The target is an AsnC family transcriptional regulator from Candidatus Woesearchaeota.

Target sequence: MTAAMHWGDPLISAFVLIAVRAGREKKVLNEIQGVKGIEFVNELYGEWDLIAKLEGEQLEAIDHIISDDIRTNPDVKLTSTMIVAR

Starting nanobody binder, numbered sequentially along the chain: QVQLVQSGGGLVQAGGSLRLSCAASVRDLIFIEAGWYRQAPGKQRELVADISLDGRTVYADSGKGRFTISRDNAKNTVYLQMNRLKPEDTAVYYCHAWFLDNLIAEAWGQGTQVTVSS

Modelled complex:
């Protein structure tokens, strides 16, 4: 049993929908799926190309991942974020 | 309006097994994340198991080794196999999901009673 089970874990999660340049879906997926704080990334059908689930202890951590690791990717055109609190 | 339809609960003797099912009311959904929670009278609702879109699972310690969560994406259904049930597992079990249907949305099932007799 870890110390985390005895303390409140304020967990902030976000789902980020990502549109990328045509043909770059797998490239972008591979580039971001290993980023700390991204739990998973998957391809989608339809208007959006990828979805990522982000996790962090604070909103600022979520914002940094989006700004520094997702939106800086030259193949990313647009993101849309939904913050979910536990 | 998406509804999560639960089935599979009931009364079982200690040591027995139950399989809970949770299915979306519509087709053409992508379950992003789904799981099972339980609530005994007078207690807070607690996580039992969770499964993400990529298939990774998380289990609460109380059911680890006895419970297995799985998903069937073709049927938009999530399952909880509960083995070696104990009276302490008695609770109302709720499925919960985040899904994509043009927008990201959340739903809870209505709950199913699981009662484990000694």
């Amino acid at each position: 049993m870890t110390a985390a089970m005895h303390w409140g874990d304020p967990l902030i999660s976000a789902f980020v929908l990502i549109a990328v340049r045509a043909g770059r879906e797998k490239k972008v997926l591979n580039e971001i799926q290993g980023v700390k704080g991204i739990e998973f990334v998957n391809e989608l059908y339809g208007e959006w190309d990828l979805i990522a689930k982000l996790e962090g202890e604070q909103l600022e951590a979520i914002d940094h991942i989006i700004s520094d690791d997702i939106r800086t990717n030259p193949d990313v055109k647009l993101t849309s974020t939904m913050i979910v609190a536990r | 309006q998406v509804q999560l339809v639960q089935s599979g609960g009931g009364l079982v003797q200690a040591g027995g097994s139950l399989r809970l099912s949770c299915a979306a009311s519509v087709r053409d959904l992508i379950f992003i994340e789904a799981g099972w929670y339980r609530q005994a009278p007078g207690k807070q609702r607690e996580l039992v198991a969770d499964i993400s879109l990529d298939g990774r699972t998380v289990y609460a310690d109380s059911g680890k080794g006895r419970f297995t969560i799985s998903r069937d994406n073709a049927k938009n259904t999530v399952y909880l196999q509960m083995n070696r049930l104990k009276p302490e597992d008695t609770a109302v079990y709720y499925c919960h999901a985040w899904f994509l249907d043009n927008l990201i949305a959340e739903a809870w099932g209505q709950g199913t009673q699981v009662t484990v007799s000694s």

All structures and binding outcomes here are computed predictions, with no experiment behind them.

## Trial 1

Would you expect L to F at position 53 and R to Y at position 56, both in the binder's CDR2, to help it engage the target?

Prediction: No, they should hinder engagement. Neither version settles into a reliable pose, so contacts cannot explain why the two aromatic rings fare worse. The starting design remains the parent sequence.

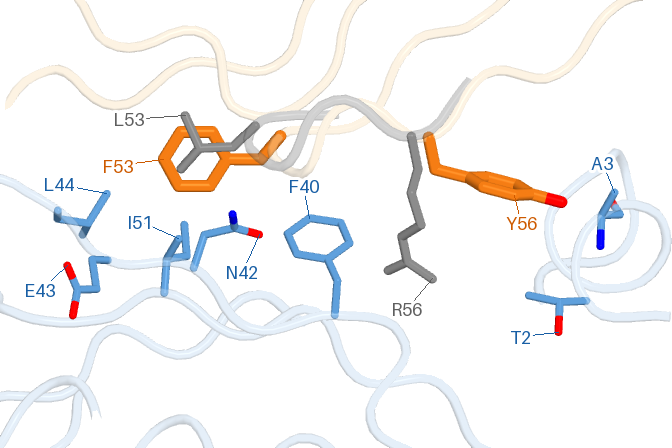
Binder replacements L to F at 53 and R to Y at 56 near target F40, N42 and L44, with old side chains gray, new ones orange and target residues blue. Here and below, any dashes link polar atoms that lie close in one sampled model; the text counts only contacts that most of the models share.

## Trial 2

Is the variant with D to N at position 54 (CDR2) and A to S at position 105 (CDR3) the better binder?

Prediction: Yes, predicted better. A credible pose emerges, with the neutral N54 grazing target F40 and N42, while S105 makes no lasting contact. Such light contact explains little, and neither replacement can be credited alone. Both enter the parent sequence.

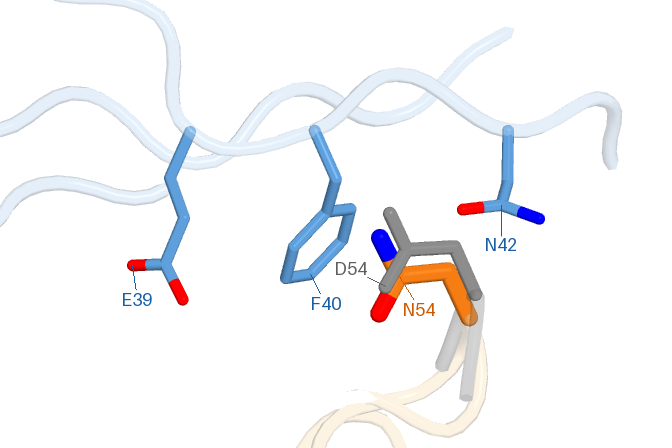
D to N at binder position 54, with target E39, F40 and N42.

## Trial 3

Which way does binding move with I to T at position 32 (CDR1), L to F at 53, N to Y at 54 and I to T at 104 (CDR3)?

Prediction: Sharply downward, with no dependable pose. In the parent, I32 rests on target F15 and I51, and I104 on target F15, L17 and M82. The smaller, polar threonine probably covers this hydrophobic strand surface poorly, though the new rings at 53 and 54, beside target N42, may also contribute. The parent stays.

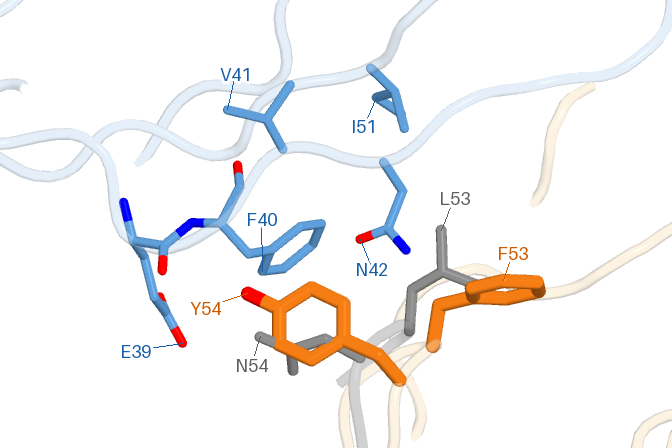
N to Y at 54 and L to F at 53, overlaid on the parent's pose near target F40 and N42.

## Trial 4

Should L to A at position 29 (CDR1) and S to T at position 52 (CDR2) help the binder engage?

Prediction: No, engagement seems unaffected. Position 29 has no stable contact either way, and T52 lies against target F40 as S52 does. Threonine keeps the hydroxyl and adds only a methyl group, which apparently matters little here. Neither replacement is kept.

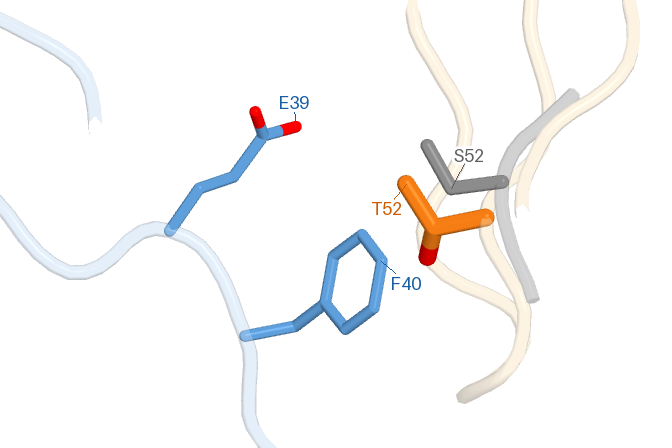
S to T at binder position 52, with target E39 and F40.

## Trial 5

Does E to R at position 33 (CDR1), together with N to R at position 54, make a better binder?

Prediction: No, predicted far worse. The parent's E33 forms salt bridges with target K53 and R86, whereas the variant has no well-defined pose. Arginine at 33 would bring positive charge toward two positive side chains, a likely source of repulsion, although the effect of R54 cannot be separated out. The parent is retained.

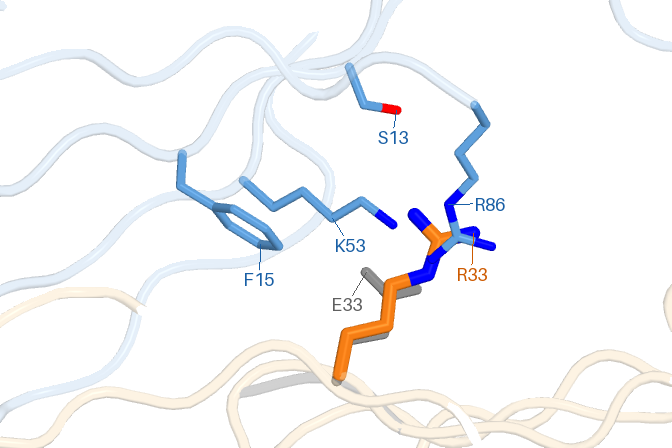
E to R at 33, overlaid on the parent's pose near target K53 and R86.

## Trial 6

In which direction do D to F at position 50 (CDR2) and L to F at position 53 take binding?

Prediction: Downward: binding deteriorates, and the pose becomes uncertain. In the parent, D50 brushes target R86 and L53 sits against target N42. All three variants carrying F53 fare worse, hinting that a rigid ring fits poorly there, but none tests it alone. Both replacements are dropped.

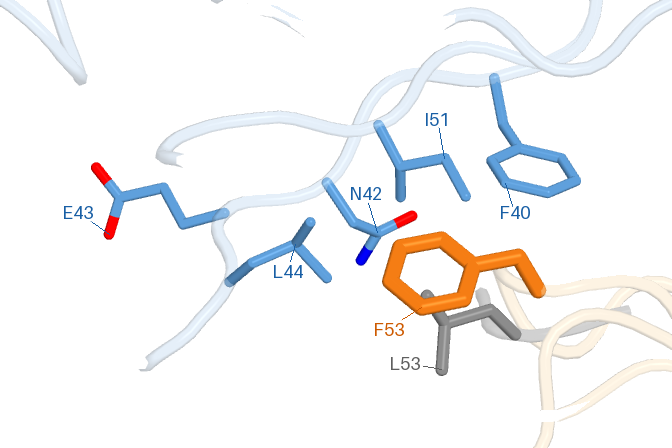
L to F at 53, overlaid on the parent's pose near target F40, N42 and L44.

## Trial 7

Would you expect help from S to N at position 52, L to V at 53 and, in CDR3, L to S at 100 and N to Q at 102?

Prediction: No, they should greatly hinder engagement. No reliable pose remains. The parent's L100 nestles against target L17 and L44, a hydrophobic contact that a small, polar serine is unlikely to replace. The contacts of S52 with target F40 and L53 with target N42 may suffer too, while N102 has none to lose. The parent stands.

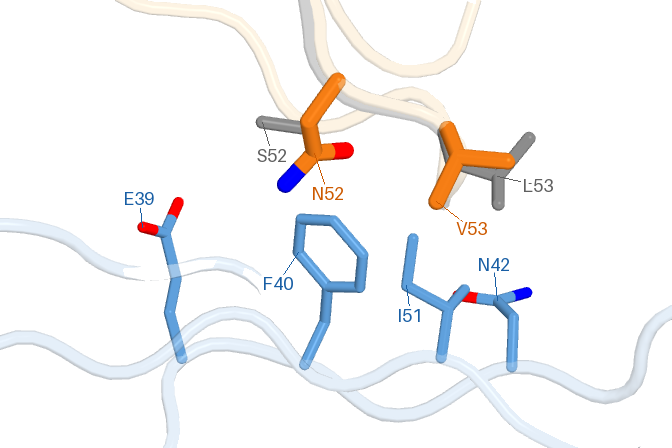
L to V at 53 and S to N at 52, overlaid on the parent's pose near target F40 and N42.

## Trial 8

Is the binder better with E to F at position 33, S to L at 52, R to D at 56 and L to R at 100?

Prediction: No, predicted much worse, with no settled pose. F33 cannot form the salt bridges to target K53 and R86. D56 puts a like charge where R56 pairs with target E39, and R100 brings charge to the target's L17 and L44. Any of these could be responsible, obscuring the effect of L52 beside target F40. Nothing carries forward.

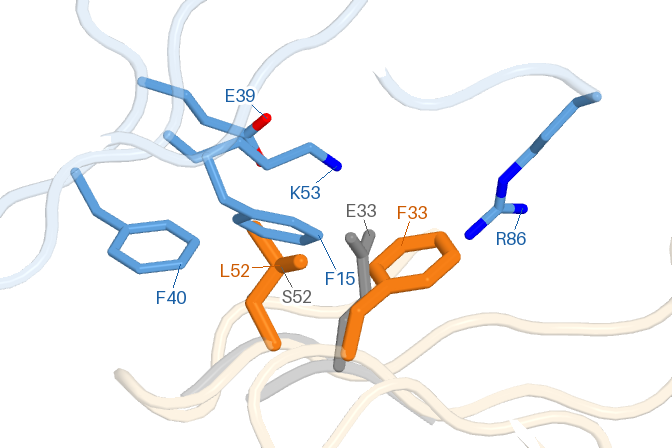
E to F at 33 and S to L at 52, overlaid on the parent's pose near target F40, K53 and R86.

## Trial 9

How does binding respond to F to L at position 31 (CDR1) with, in CDR2, S to I at 52, N to D at 54 and V to N at 58?

Prediction: Upward: binding improves. I52 offers target F40 a larger hydrophobic surface than serine, and binder I32 and E33 now reach that ring too. D54 packs against target N42 and hydrogen bonds to it, where N54 only skims it. Positions 31 and 58 make no regular contact.

These gains plausibly outweigh the lost R56 salt bridge to target E39 and the lost contact of binder W98 with target M82. Since the starting design also has D54, its value may depend on its surroundings. All four replacements join the parent sequence.

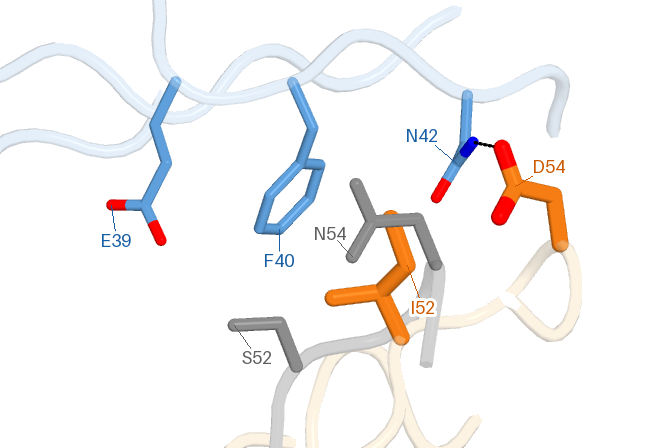
S to I at 52 and N to D at 54, with target E39, F40 and N42.

## Trial 10

Should I to V at position 52, D to A at 54, L to F at 100 and E to N at 106 (CDR3) aid engagement?

Prediction: No, they should strongly hinder it, and the pose is no longer dependable. Alanine cannot make D54's side-chain hydrogen bond to target N42, valine offers target F40 less surface, and phenylalanine may fit target L17 and L44 less well than leucine. E106 has no lasting contact to give up. The cause is not isolated, and the parent stays.

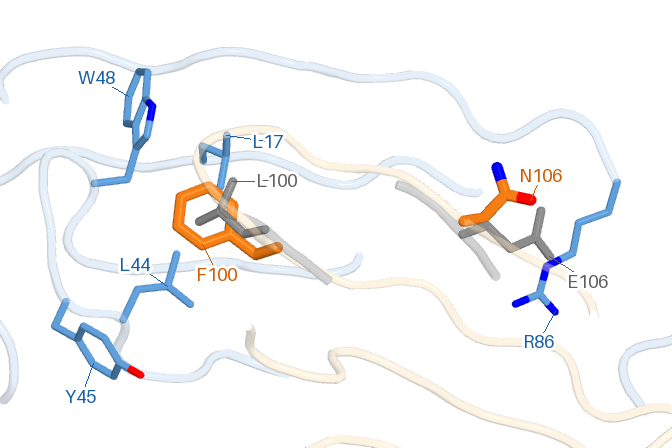
L to F at 100 and E to N at 106, with target L17, L44 and R86.

## Trial 11

Is the variant with D to N at position 28 (CDR1), D to L at 50, and CDR3's F to I at 99 and D to Y at 101 the better binder?

Prediction: Yes, predicted better. None of these positions holds a steady target contact before or after, so contacts do not explain the gain. Removing three negative charges or altering loop shape might act indirectly. All four are adopted.

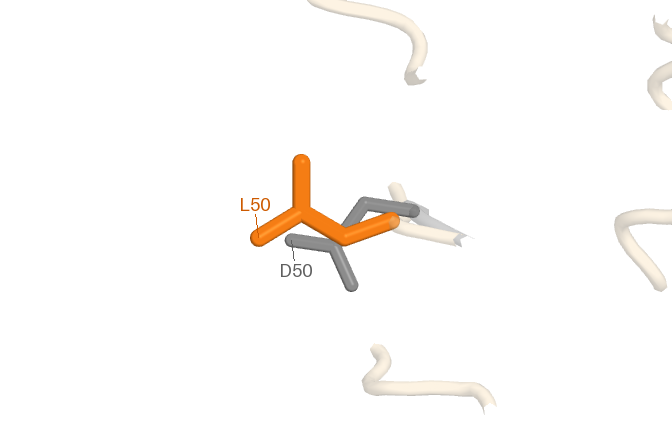
D to L at binder position 50, with no target residue close enough to draw.

## Trial 12

Which way does binding go with I to T at position 52 and R to W at position 56?

Prediction: Steeply downward. T52 still meets target F40, but with less hydrophobic surface. R56 lightly touches target F40, V41 and N42, whereas the bulky W56 keeps no stable contact. T52 and serine look comparable in trial 4, so giving up isoleucine may be costly, though W56 could matter as much. The parent is unchanged.

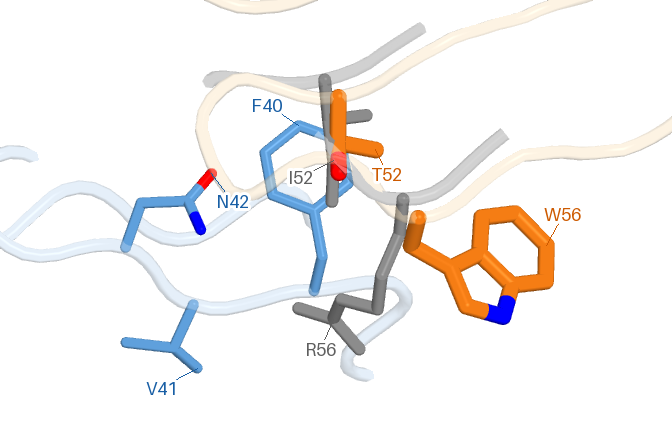
I to T at 52 and R to W at 56, with target F40, V41 and N42.

## Trial 13

Would you expect I to Y at position 52 and H to Q at position 96 (CDR3) to help?

Prediction: No, they should hinder engagement severely. Y52 keeps contact with target F40 and adds packing and a hydrogen bond with target E39. However, the binder shifts, and its I32 and E33 leave F40, with E33 also moving away from the like-charged E39. Q96 loses histidine's faint contact with target R86. The new hydrogen bond apparently cannot offset the disturbed packing, so the parent is kept.

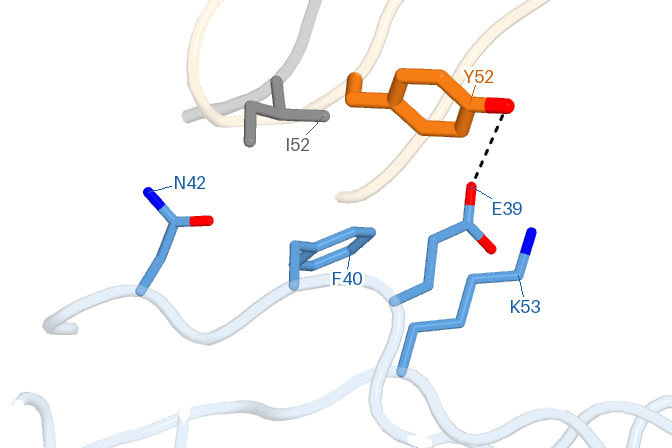
I to Y at binder position 52, with target E39, F40, N42 and K53.

## Trial 14

Do I to L at position 32 and I to Y at position 104 give a better binder?

Prediction: No, predicted far worse, without a reliable pose. The parent's I32 contacts target F15, F40 and I51, and its I104 contacts target F15, L17 and M82. Leucine branches differently, and tyrosine is larger with a polar tip. Together with trial 3, this suggests that shape matters at one or both positions. The isoleucines stay.

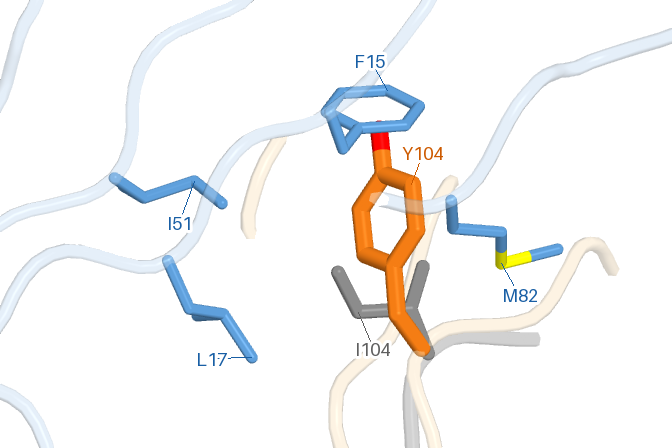
I to Y at 104, overlaid on the parent's pose near target F15, L17 and M82.

## Trial 15

What direction does binding take with D to N at position 54 and L to W at position 100?

Prediction: Downward, by a large margin. N54 loses the hydrogen bond to target N42 and only grazes it. W100 still lies on target L17 and L44, but the pose moves, pulling binder I30 off L44 and I104 off L17. The large ring may displace its neighbors, though the lost hydrogen bond could also count. Neither replacement is kept.

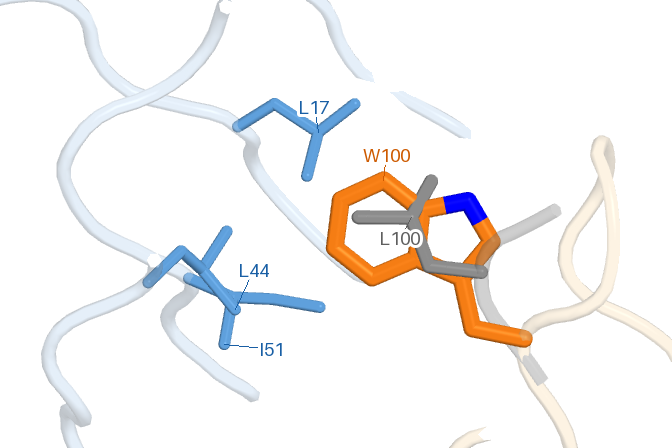
L to W at binder position 100, with target L17, L44 and I51.

## Trial 16

Should L to A at position 29 and I to V at position 30, both in CDR1, help the binder engage?

Prediction: Yes, they should help. Position 29 remains without steady contact. I30 packs against target L44 and Y45, while the shorter V30 merely brushes L44, so contacts do not account for the gain. Smaller side chains may let the loop settle more easily. Both pass into the parent sequence.

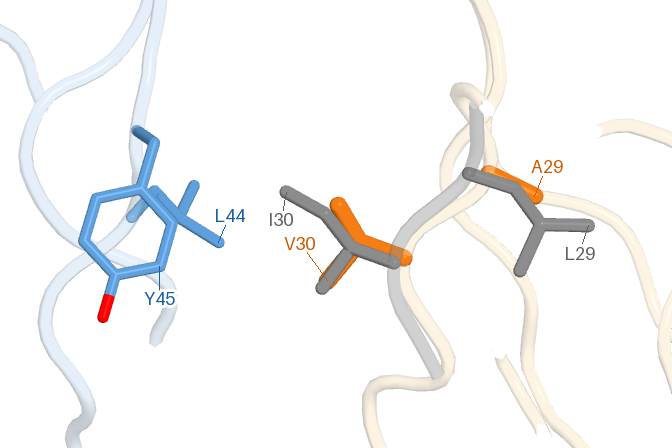
I to V at 30 and L to A at 29, with target L44 and Y45.

## Trial 17

Is the variant with L to I at position 53, D to F at 54, R to K at 56 and L to F at 100 the better binder?

Prediction: No, predicted much worse, and no clear pose survives. F54 cannot reproduce aspartate's hydrogen bond to target N42, I53 reshapes the packing against that residue, and F100 again puts a ring by target L17 and L44. K56 keeps the charge at a position of only glancing contact. Their effects cannot be separated, and the parent stays.

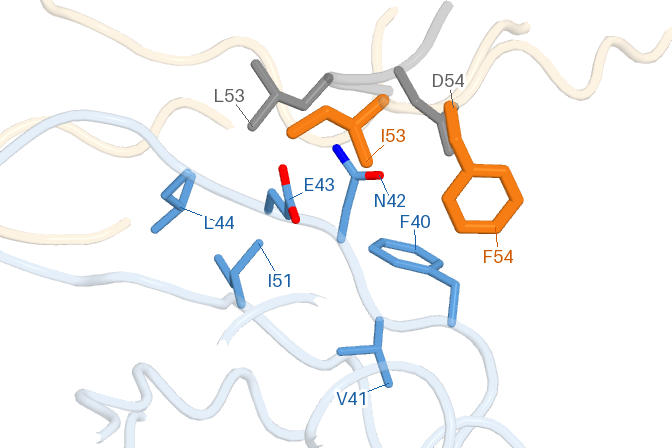
L to I at 53 and D to F at 54, with target F40, N42 and L44.

## What the target asks of a binder

The best design overall comes from trial 16. It is predicted to bind far better than the start, with moderate confidence in its modelled interface.

Final sequence: QVQLVQSGGGLVQAGGSLRLSCAASVRNAVLIEAGWYRQAPGKQRELVALIILDGRTNYADSGKGRFTISRDNAKNTVYLQMNRLKPEDTAVYYCHAWILYNLISEAWGQGTQVTVSS

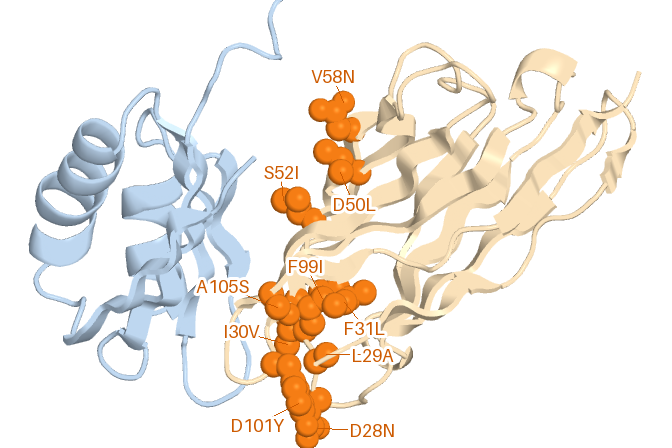
The final complex, with the target pale blue, the binder pale orange and side chains that differ from the start as orange spheres.

The predictions favor hydrophobic coverage of the target's strands. Binder I32 covers target F15, F40 and I51, binder W98 covers F15 and V84, and binder I104 covers F15, L17 and M82. Binder I52 adds packing on target F40, and L100 spans target L17 and loop residue L44.

For polar contacts, they favor an acidic residue at binder position 33, which pairs with target K53 despite the nearby target E39. They also favor binder D54 hydrogen bonding to target N42, with binder L53 packed alongside.

Every trial changes several residues, so individual preferences are inferences. Still, the predictions argue against losing the negative charge at binder position 33, against polar or aromatic replacements at 100 and 104, and against disturbing I32 or L53. An added hydrogen bond appears a poor trade when the surrounding packing shifts.